User: The target is rat beta-crystallin B2, a structural protein of the eye lens. Where does this nanobody sit on it?

Target sequence: ASDHQTQAGKPQPLNPKIIIFEQENFQGHSHELSGPCPNLKETGMEKAGSVLVQAGPWVGYEQANCKGEQFVFEKGEYPRWDSWTSSRRTDSLSSLRPIKVDSQEHKIILYENPNFTGKKMEIVDDDVPSFHAHGYQEKVSSVRVQSGTWVGYQYPGYRGLQYLLEKGDYKDNSDFGAPHPQVQSVRRIRDMQWHQRGAFHPSS

Starting nanobody: QLQLVESGGGLVQAGGSMRLSCAASGTISDLVVGWHRQAPGKQRELVAKISRRIKIEDDSVKGRFTISRDNTKNTVYLQMNSLKVEDTAVYYCAAQRIDEGEPSYWGQGTQVTVSS

Structure prediction before any mutation:
Amino acid sequence: ASDHQTQAGKPQPLNPKIIIFEQENFQGHSHELSGPCPNLKETGMEKAGSVLVQAGPWVGYEQANCKGEQFVFEKGEYPRWDSWTSSRRTDSLSSLRPIKVDSQEHKIILYENPNFTGKKMEIVDDDVPSFHAHGYQEKVSSVRVQSGTWVGYQYPGYRGLQYLLEKGDYKDNSDFGAPHPQVQSVRRIRDMQWHQRGAFHPSS
Amino acid sequence: QLQLVESGGGLVQAGGSMRLSCAASGTISDLVVGWHRQAPGKQRELVAKISRRIKIEDDSVKGRFTISRDNTKNTVYLQMNSLKVEDTAVYYCAAQRIDEGEPSYWGQGTQVTVSS
């Protein structure tokens, strides 16, 4: 038996499918993917103008090999770059992979300090749009995802930088890709038709 | 107004266990209820909070204490295990509405004394 079954398993959709269009509003050349792509530029893609997720979810990355800023793509339409990122760089999508979805009960523990120490907040089967409203005002430096799949956000209201939190342990903020230990909202991965990314992000 | 009454405190030997109860005079299902403690000469500190699906626990108790609630009895519990002399304090129950920055309701406190 192989100990490398982490890629597949039950959590992934049967037939993941994402289509990247080079222009806004699903115009221009398109690039269809059904599995991990460590470097989108090697497929001939020049830029990402819009994204259609037919079966997901997916995570995109600013840099090749799943590095840099993270962009969560759930089933649905992303007609402009500001639909999936708070940054203003439309040419920053360089790699993609399907998200490992754990559909069991969703349980996450967030810790103030690295290595699972300090004040902690445990969340079971709920979305938390404001940590502050529940009395958690501290940093988040480590995270333990006991079940389910989550997205952490830099600011309340599911705003700012996005941090995919798949089942497993994240001993410090670099483990979940955060440049600073600032996470102020978190939600469960699900069908995105009512989760509007960029729907009212009037930055610039 | 909502009243909170703590019980279950007392004297216990180090290494022992104790359960504190906080009985509320009204429904607590939509409130954040927590335990705070104040040791002699120290500032009052949060121990744990609970709402419907969220628990917040302070590091000072290193996983030895567990908060829970029983909505049918409007009661919140603090199960304290592996007690240490350092846990000696007055334990206060406090409650707040979600979106409030601090508790609006406080109990009178219950003394917990851990002897060696």

Reply: The site spans a target strand, K120 to V124, its flanking loops, and a helical patch at A133 and H134. The binder's CDR2 pairs with the strand through backbone hydrogen bonds, while CDR3 reaches the helix. Numbering is sequential along each chain, not an antibody scheme. All structures and binding changes here are computed, not measured, reflecting how a structure predictor rates each variant's interface.

User: What does K55F in CDR2 do?

Reply: K55F is predicted to improve binding greatly. Lysine contributes only a backbone hydrogen bond to target E122; phenylalanine keeps it and also rests against that residue, which may steady the paired strands. Binder V32 and S51 gain contacts with target H134, and binder K49 with target G135, although binder E57 loses its salt bridge to target K120. This variant becomes the template, the design that further substitutions build on.

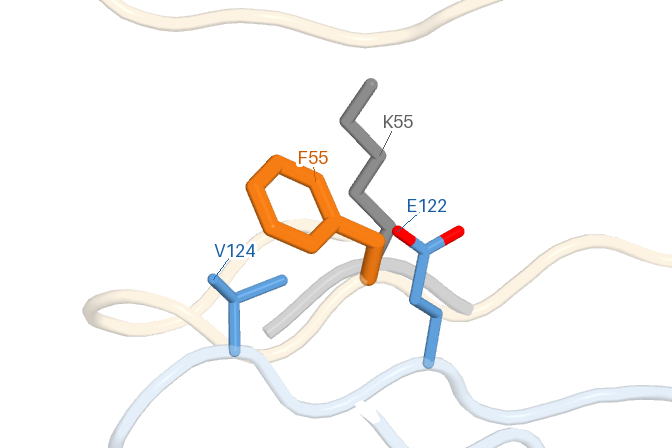
K55F beside target E122 and V124, with the old side chain gray, the new one orange and target residues blue. Here and below, any dashes link polar atoms that lie close in one sampled model; the discussion ignores those that don't recur across predictions.

User: And S51Y with F55Y, both in CDR2?

Reply: The pair comes out behind the template in the prediction. Tyrosine at 55 makes the same contacts as phenylalanine. At 51, it still touches target H134 but lacks serine's hydrogen bond, and binder R52 loses a salt bridge to target D126. A ring may be too bulky at 51, though neither substitution is isolated.

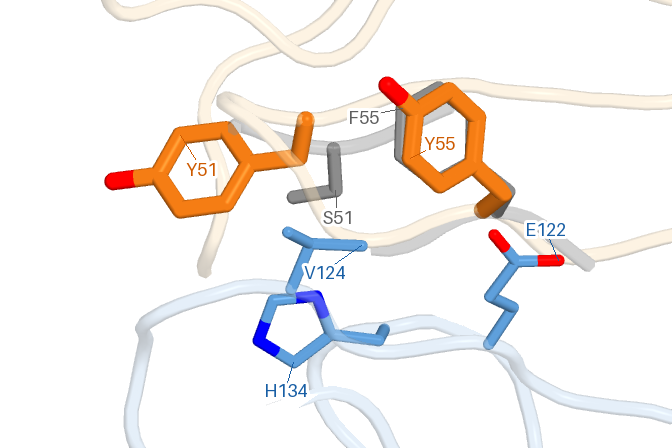
F55Y and S51Y with target E122, V124 and H134.

User: What about I56W in CDR2 with I98L in CDR3?

Reply: Predicted affinity is far lower. In the template, I56 nestles among target K119, M121, G135 and Y136, and I98 lies against target A133 and H134. The variant cannot be placed reliably, so its contacts are unknown. Tryptophan may overfill the space at 56.

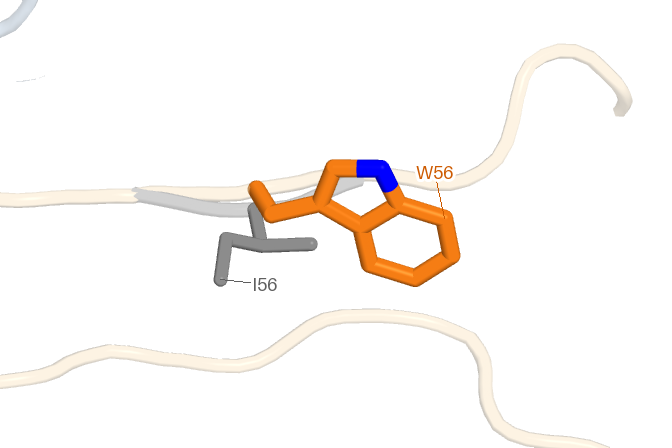
I56W, with the template superimposed on the variant's pose.

User: How does S51Y fare alongside I56L?

Reply: This combination is expected to reduce affinity. Leucine touches the same target residues as isoleucine. Tyrosine again gives up the hydrogen bond to target H134, and binder R52 again loses its salt bridge. The repetition suggests that a small hydroxyl side chain suits 51.

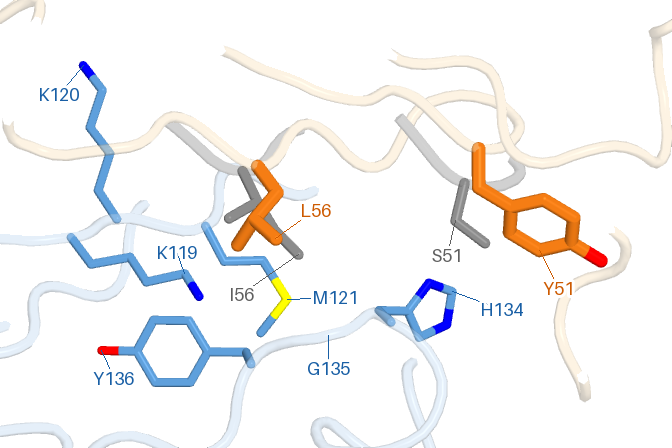
I56L and S51Y near target K119, M121, H134 and Y136.

User: What happens with I56R and D58W in CDR2?

Reply: They are predicted to impair binding severely, and no dependable pose emerges. Arginine puts a charge where isoleucine meets target M121 and Y136, while tryptophan replaces an aspartate that only grazes target K119. Disrupted nonpolar packing is a plausible cause, but either substitution could contribute.

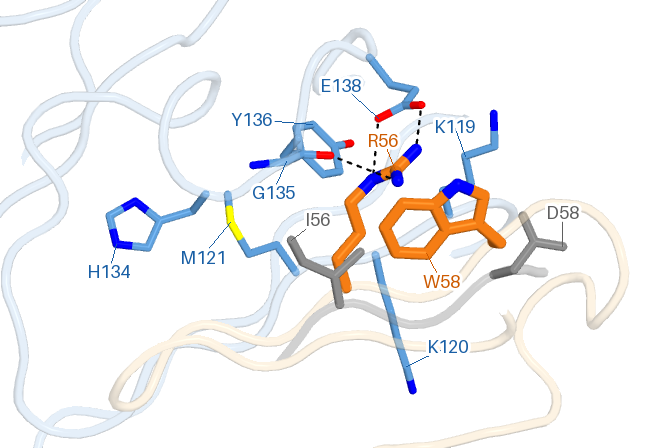
I56R and D58W near target K119, K120, M121 and Y136.

User: And V32N in CDR1 with I54Y in CDR2?

Reply: This variant comes out far behind in the prediction. The template's V32 touches target H134, and its I54 fits among target M121, I123, V128 and H134. The new placement is too uncertain to read, but this largely hydrophobic patch may tolerate added polarity or bulk poorly.

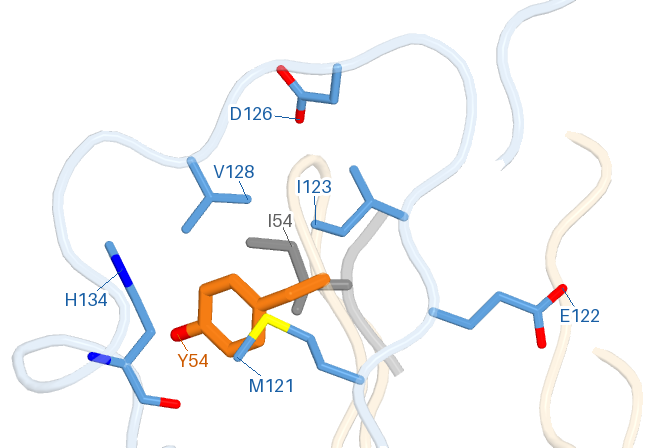
I54Y with target M121, I123, V128 and H134.

User: What if F55K is combined with I98L?

Reply: Affinity is expected to fall sharply. Lysine keeps the backbone bond to target E122 but loses the ring's packing, and the contacts that binder V32, K49 and S51 gained with phenylalanine disappear or shift. Leucine touches target H134 but no longer A133. The reversal mirrors K55F, pointing to 55 as the likely cause.

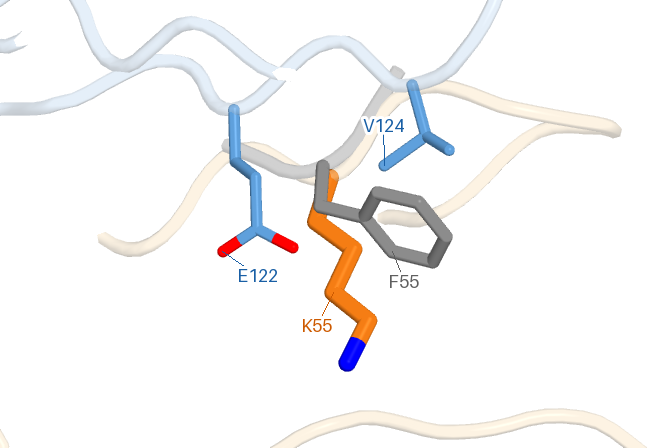
F55K beside target E122 and V124.

User: How about R52H in CDR2 with D99Y in CDR3?

Reply: Predicted affinity is much lower. Arginine forms a salt bridge with target D126 and a hydrogen bond to the backbone of target D127; the shorter, mostly neutral histidine scarcely reaches D126. Tyrosine retains the backbone bond to target A133 and adds packing there. Losing the grip on the acidic loop seems the likelier explanation.

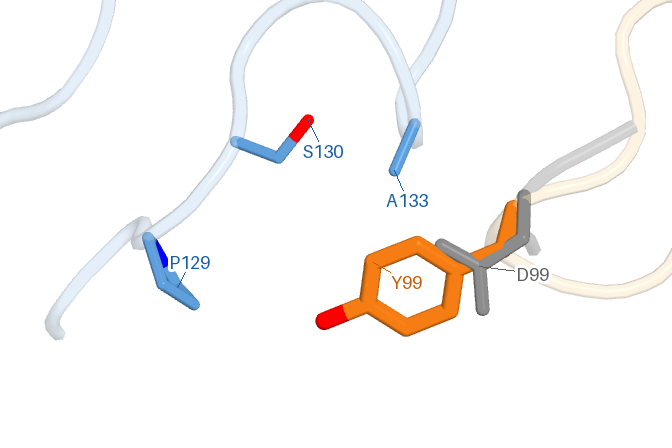
D99Y with target P129, S130 and A133.

User: And R53Y in CDR2 with D99S?

Reply: Together they are expected to reduce affinity greatly. In the template, R53 and D99 make backbone hydrogen bonds with target V124 and A133 respectively, and arginine also lies against V124 and adds another bond to its backbone. Without a trustworthy pose for the variant, the contacts cannot show which substitution matters.

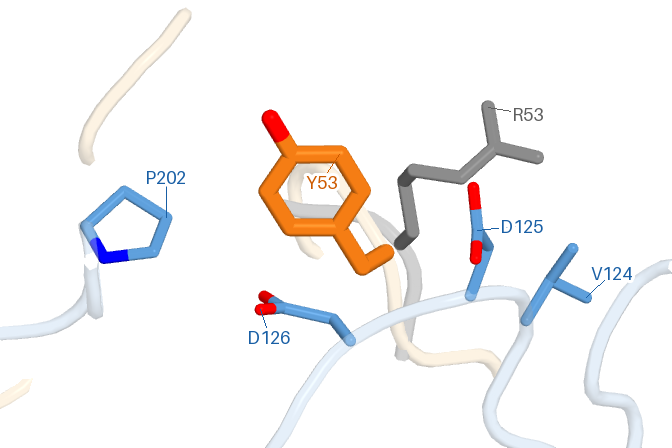
R53Y with target V124, D125 and D126.

User: What does F55R do alone?

Reply: It probably comes out behind in the prediction, so the template stays. Arginine preserves the backbone bond and trades packing against target E122 for a salt bridge. Binder E57 and D58 also gain salt bridges, to target K120 and K119. Even so, an aromatic face may serve 55 better than a complementary charge.

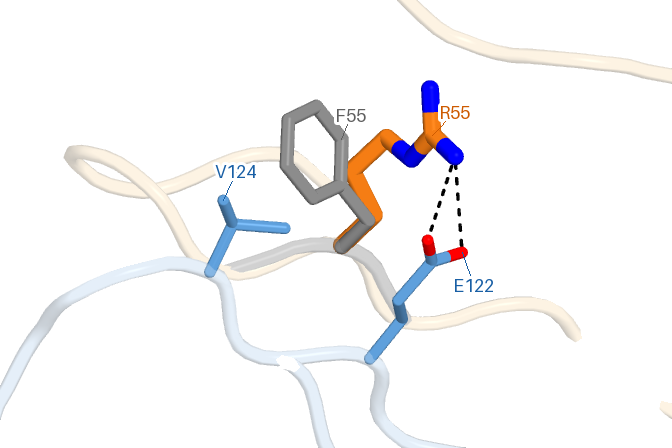
F55R beside target E122 and V124.

User: What about I54V with I56S?

Reply: These are predicted to impair binding heavily, leaving no credible placement. The template's isoleucines both touch target M121 and between them cover the patch from target I123 to Y136. Valine is shorter, and serine is small and polar, so the pair probably leaves that surface underfilled.

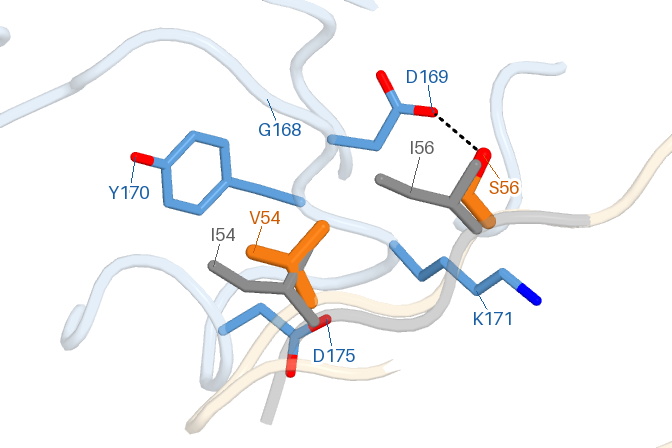
I54V and I56S, with the template superimposed on the variant's pose, near target D169, Y170 and K171.

User: And R53H by itself?

Reply: Predicted affinity is lower. Histidine maintains the backbone pairing and packing with target V124 but lacks arginine's additional hydrogen bond to that backbone. Binder I98 also loses contact with target A133. A long hydrogen bond donor appears to suit 53.

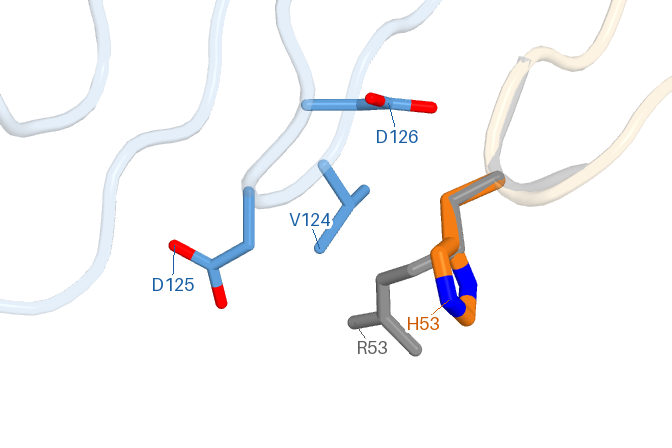
R53H with target V124, D125 and D126.

User: How does E57Y in CDR2 fare with I98L?

Reply: The pair is expected to enhance affinity and becomes the template. Like glutamate, tyrosine pairs with the backbone of target K120 and lies against that residue. Leucine keeps contact with target H134 but lets go of A133. Binder framework residue K62 now touches target K120 and bonds to the backbone of target F116. The ring may cover the lysine's hydrocarbon stem better, but neither substitution can be credited separately.

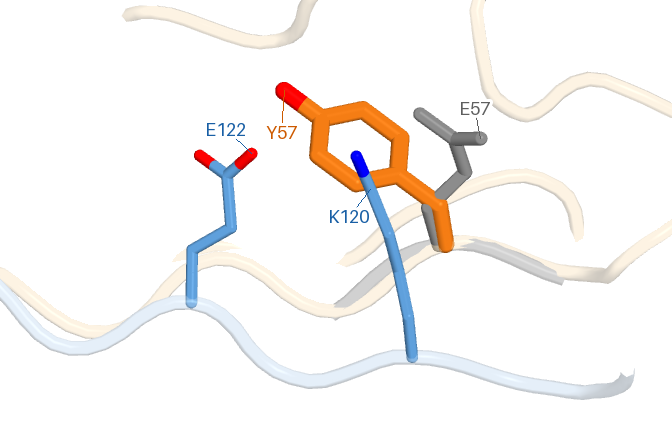
E57Y beside target K120 and E122.

User: What about D99G and G101D in CDR3?

Reply: This variant comes out slightly ahead in the prediction, and both substitutions are kept. Glycine makes the same backbone bond to target A133 as aspartate, and position 101 only brushes target Q137 before and after. The contacts do not explain the small gain.

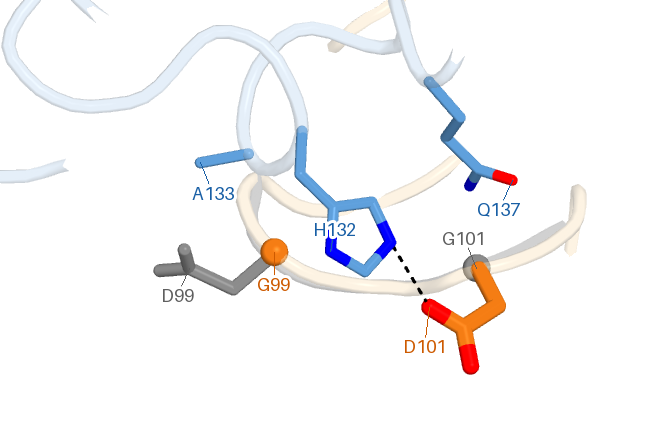
D99G and G101D with target H132, A133 and Q137.

User: Which design is best overall?

Reply: The one carrying K55F, E57Y, I98L, D99G and G101D. Its predicted affinity is far higher than the starting nanobody's, and its interface is modelled with confidence.

Final sequence: QLQLVESGGGLVQAGGSMRLSCAASGTISDLVVGWHRQAPGKQRELVAKISRRIFIYDDSVKGRFTISRDNTKNTVYLQMNSLKVEDTAVYYCAAQRLGEDEPSYWGQGTQVTVSS

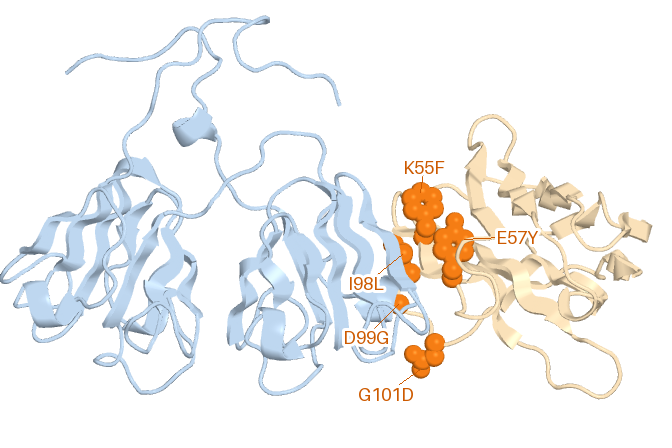
The final complex, with the target pale blue, the binder pale orange and side chains that differ from the start as orange spheres.

User: So what does this target want from a binder?

Reply: The predictions favor a CDR2 whose backbone at 53, 55 and 57 pairs with target V124, E122 and K120. Between these, isoleucines at binder 54 and 56 fill the nonpolar surface around target M121. Phenylalanine at binder 55 is the best-supported single gain, while tyrosine at 57 has support only together with leucine at 98.

Around that core, they favor arginines at binder 52 and 53, which in the final model form salt bridges with target D126 and D125. Target H134 is held by a small hydrogen-bonding serine at binder 51 and aliphatic side chains at 32 and 98. Binder 99 meets target A133 through its backbone, so glycine suffices.

They disfavor lysine and probably arginine at binder 55, and histidine at 53. On the less direct evidence of paired substitutions, they also argue against tyrosine at 51, removing the arginine at 52, and bulky, charged or undersized replacements at 54 and 56.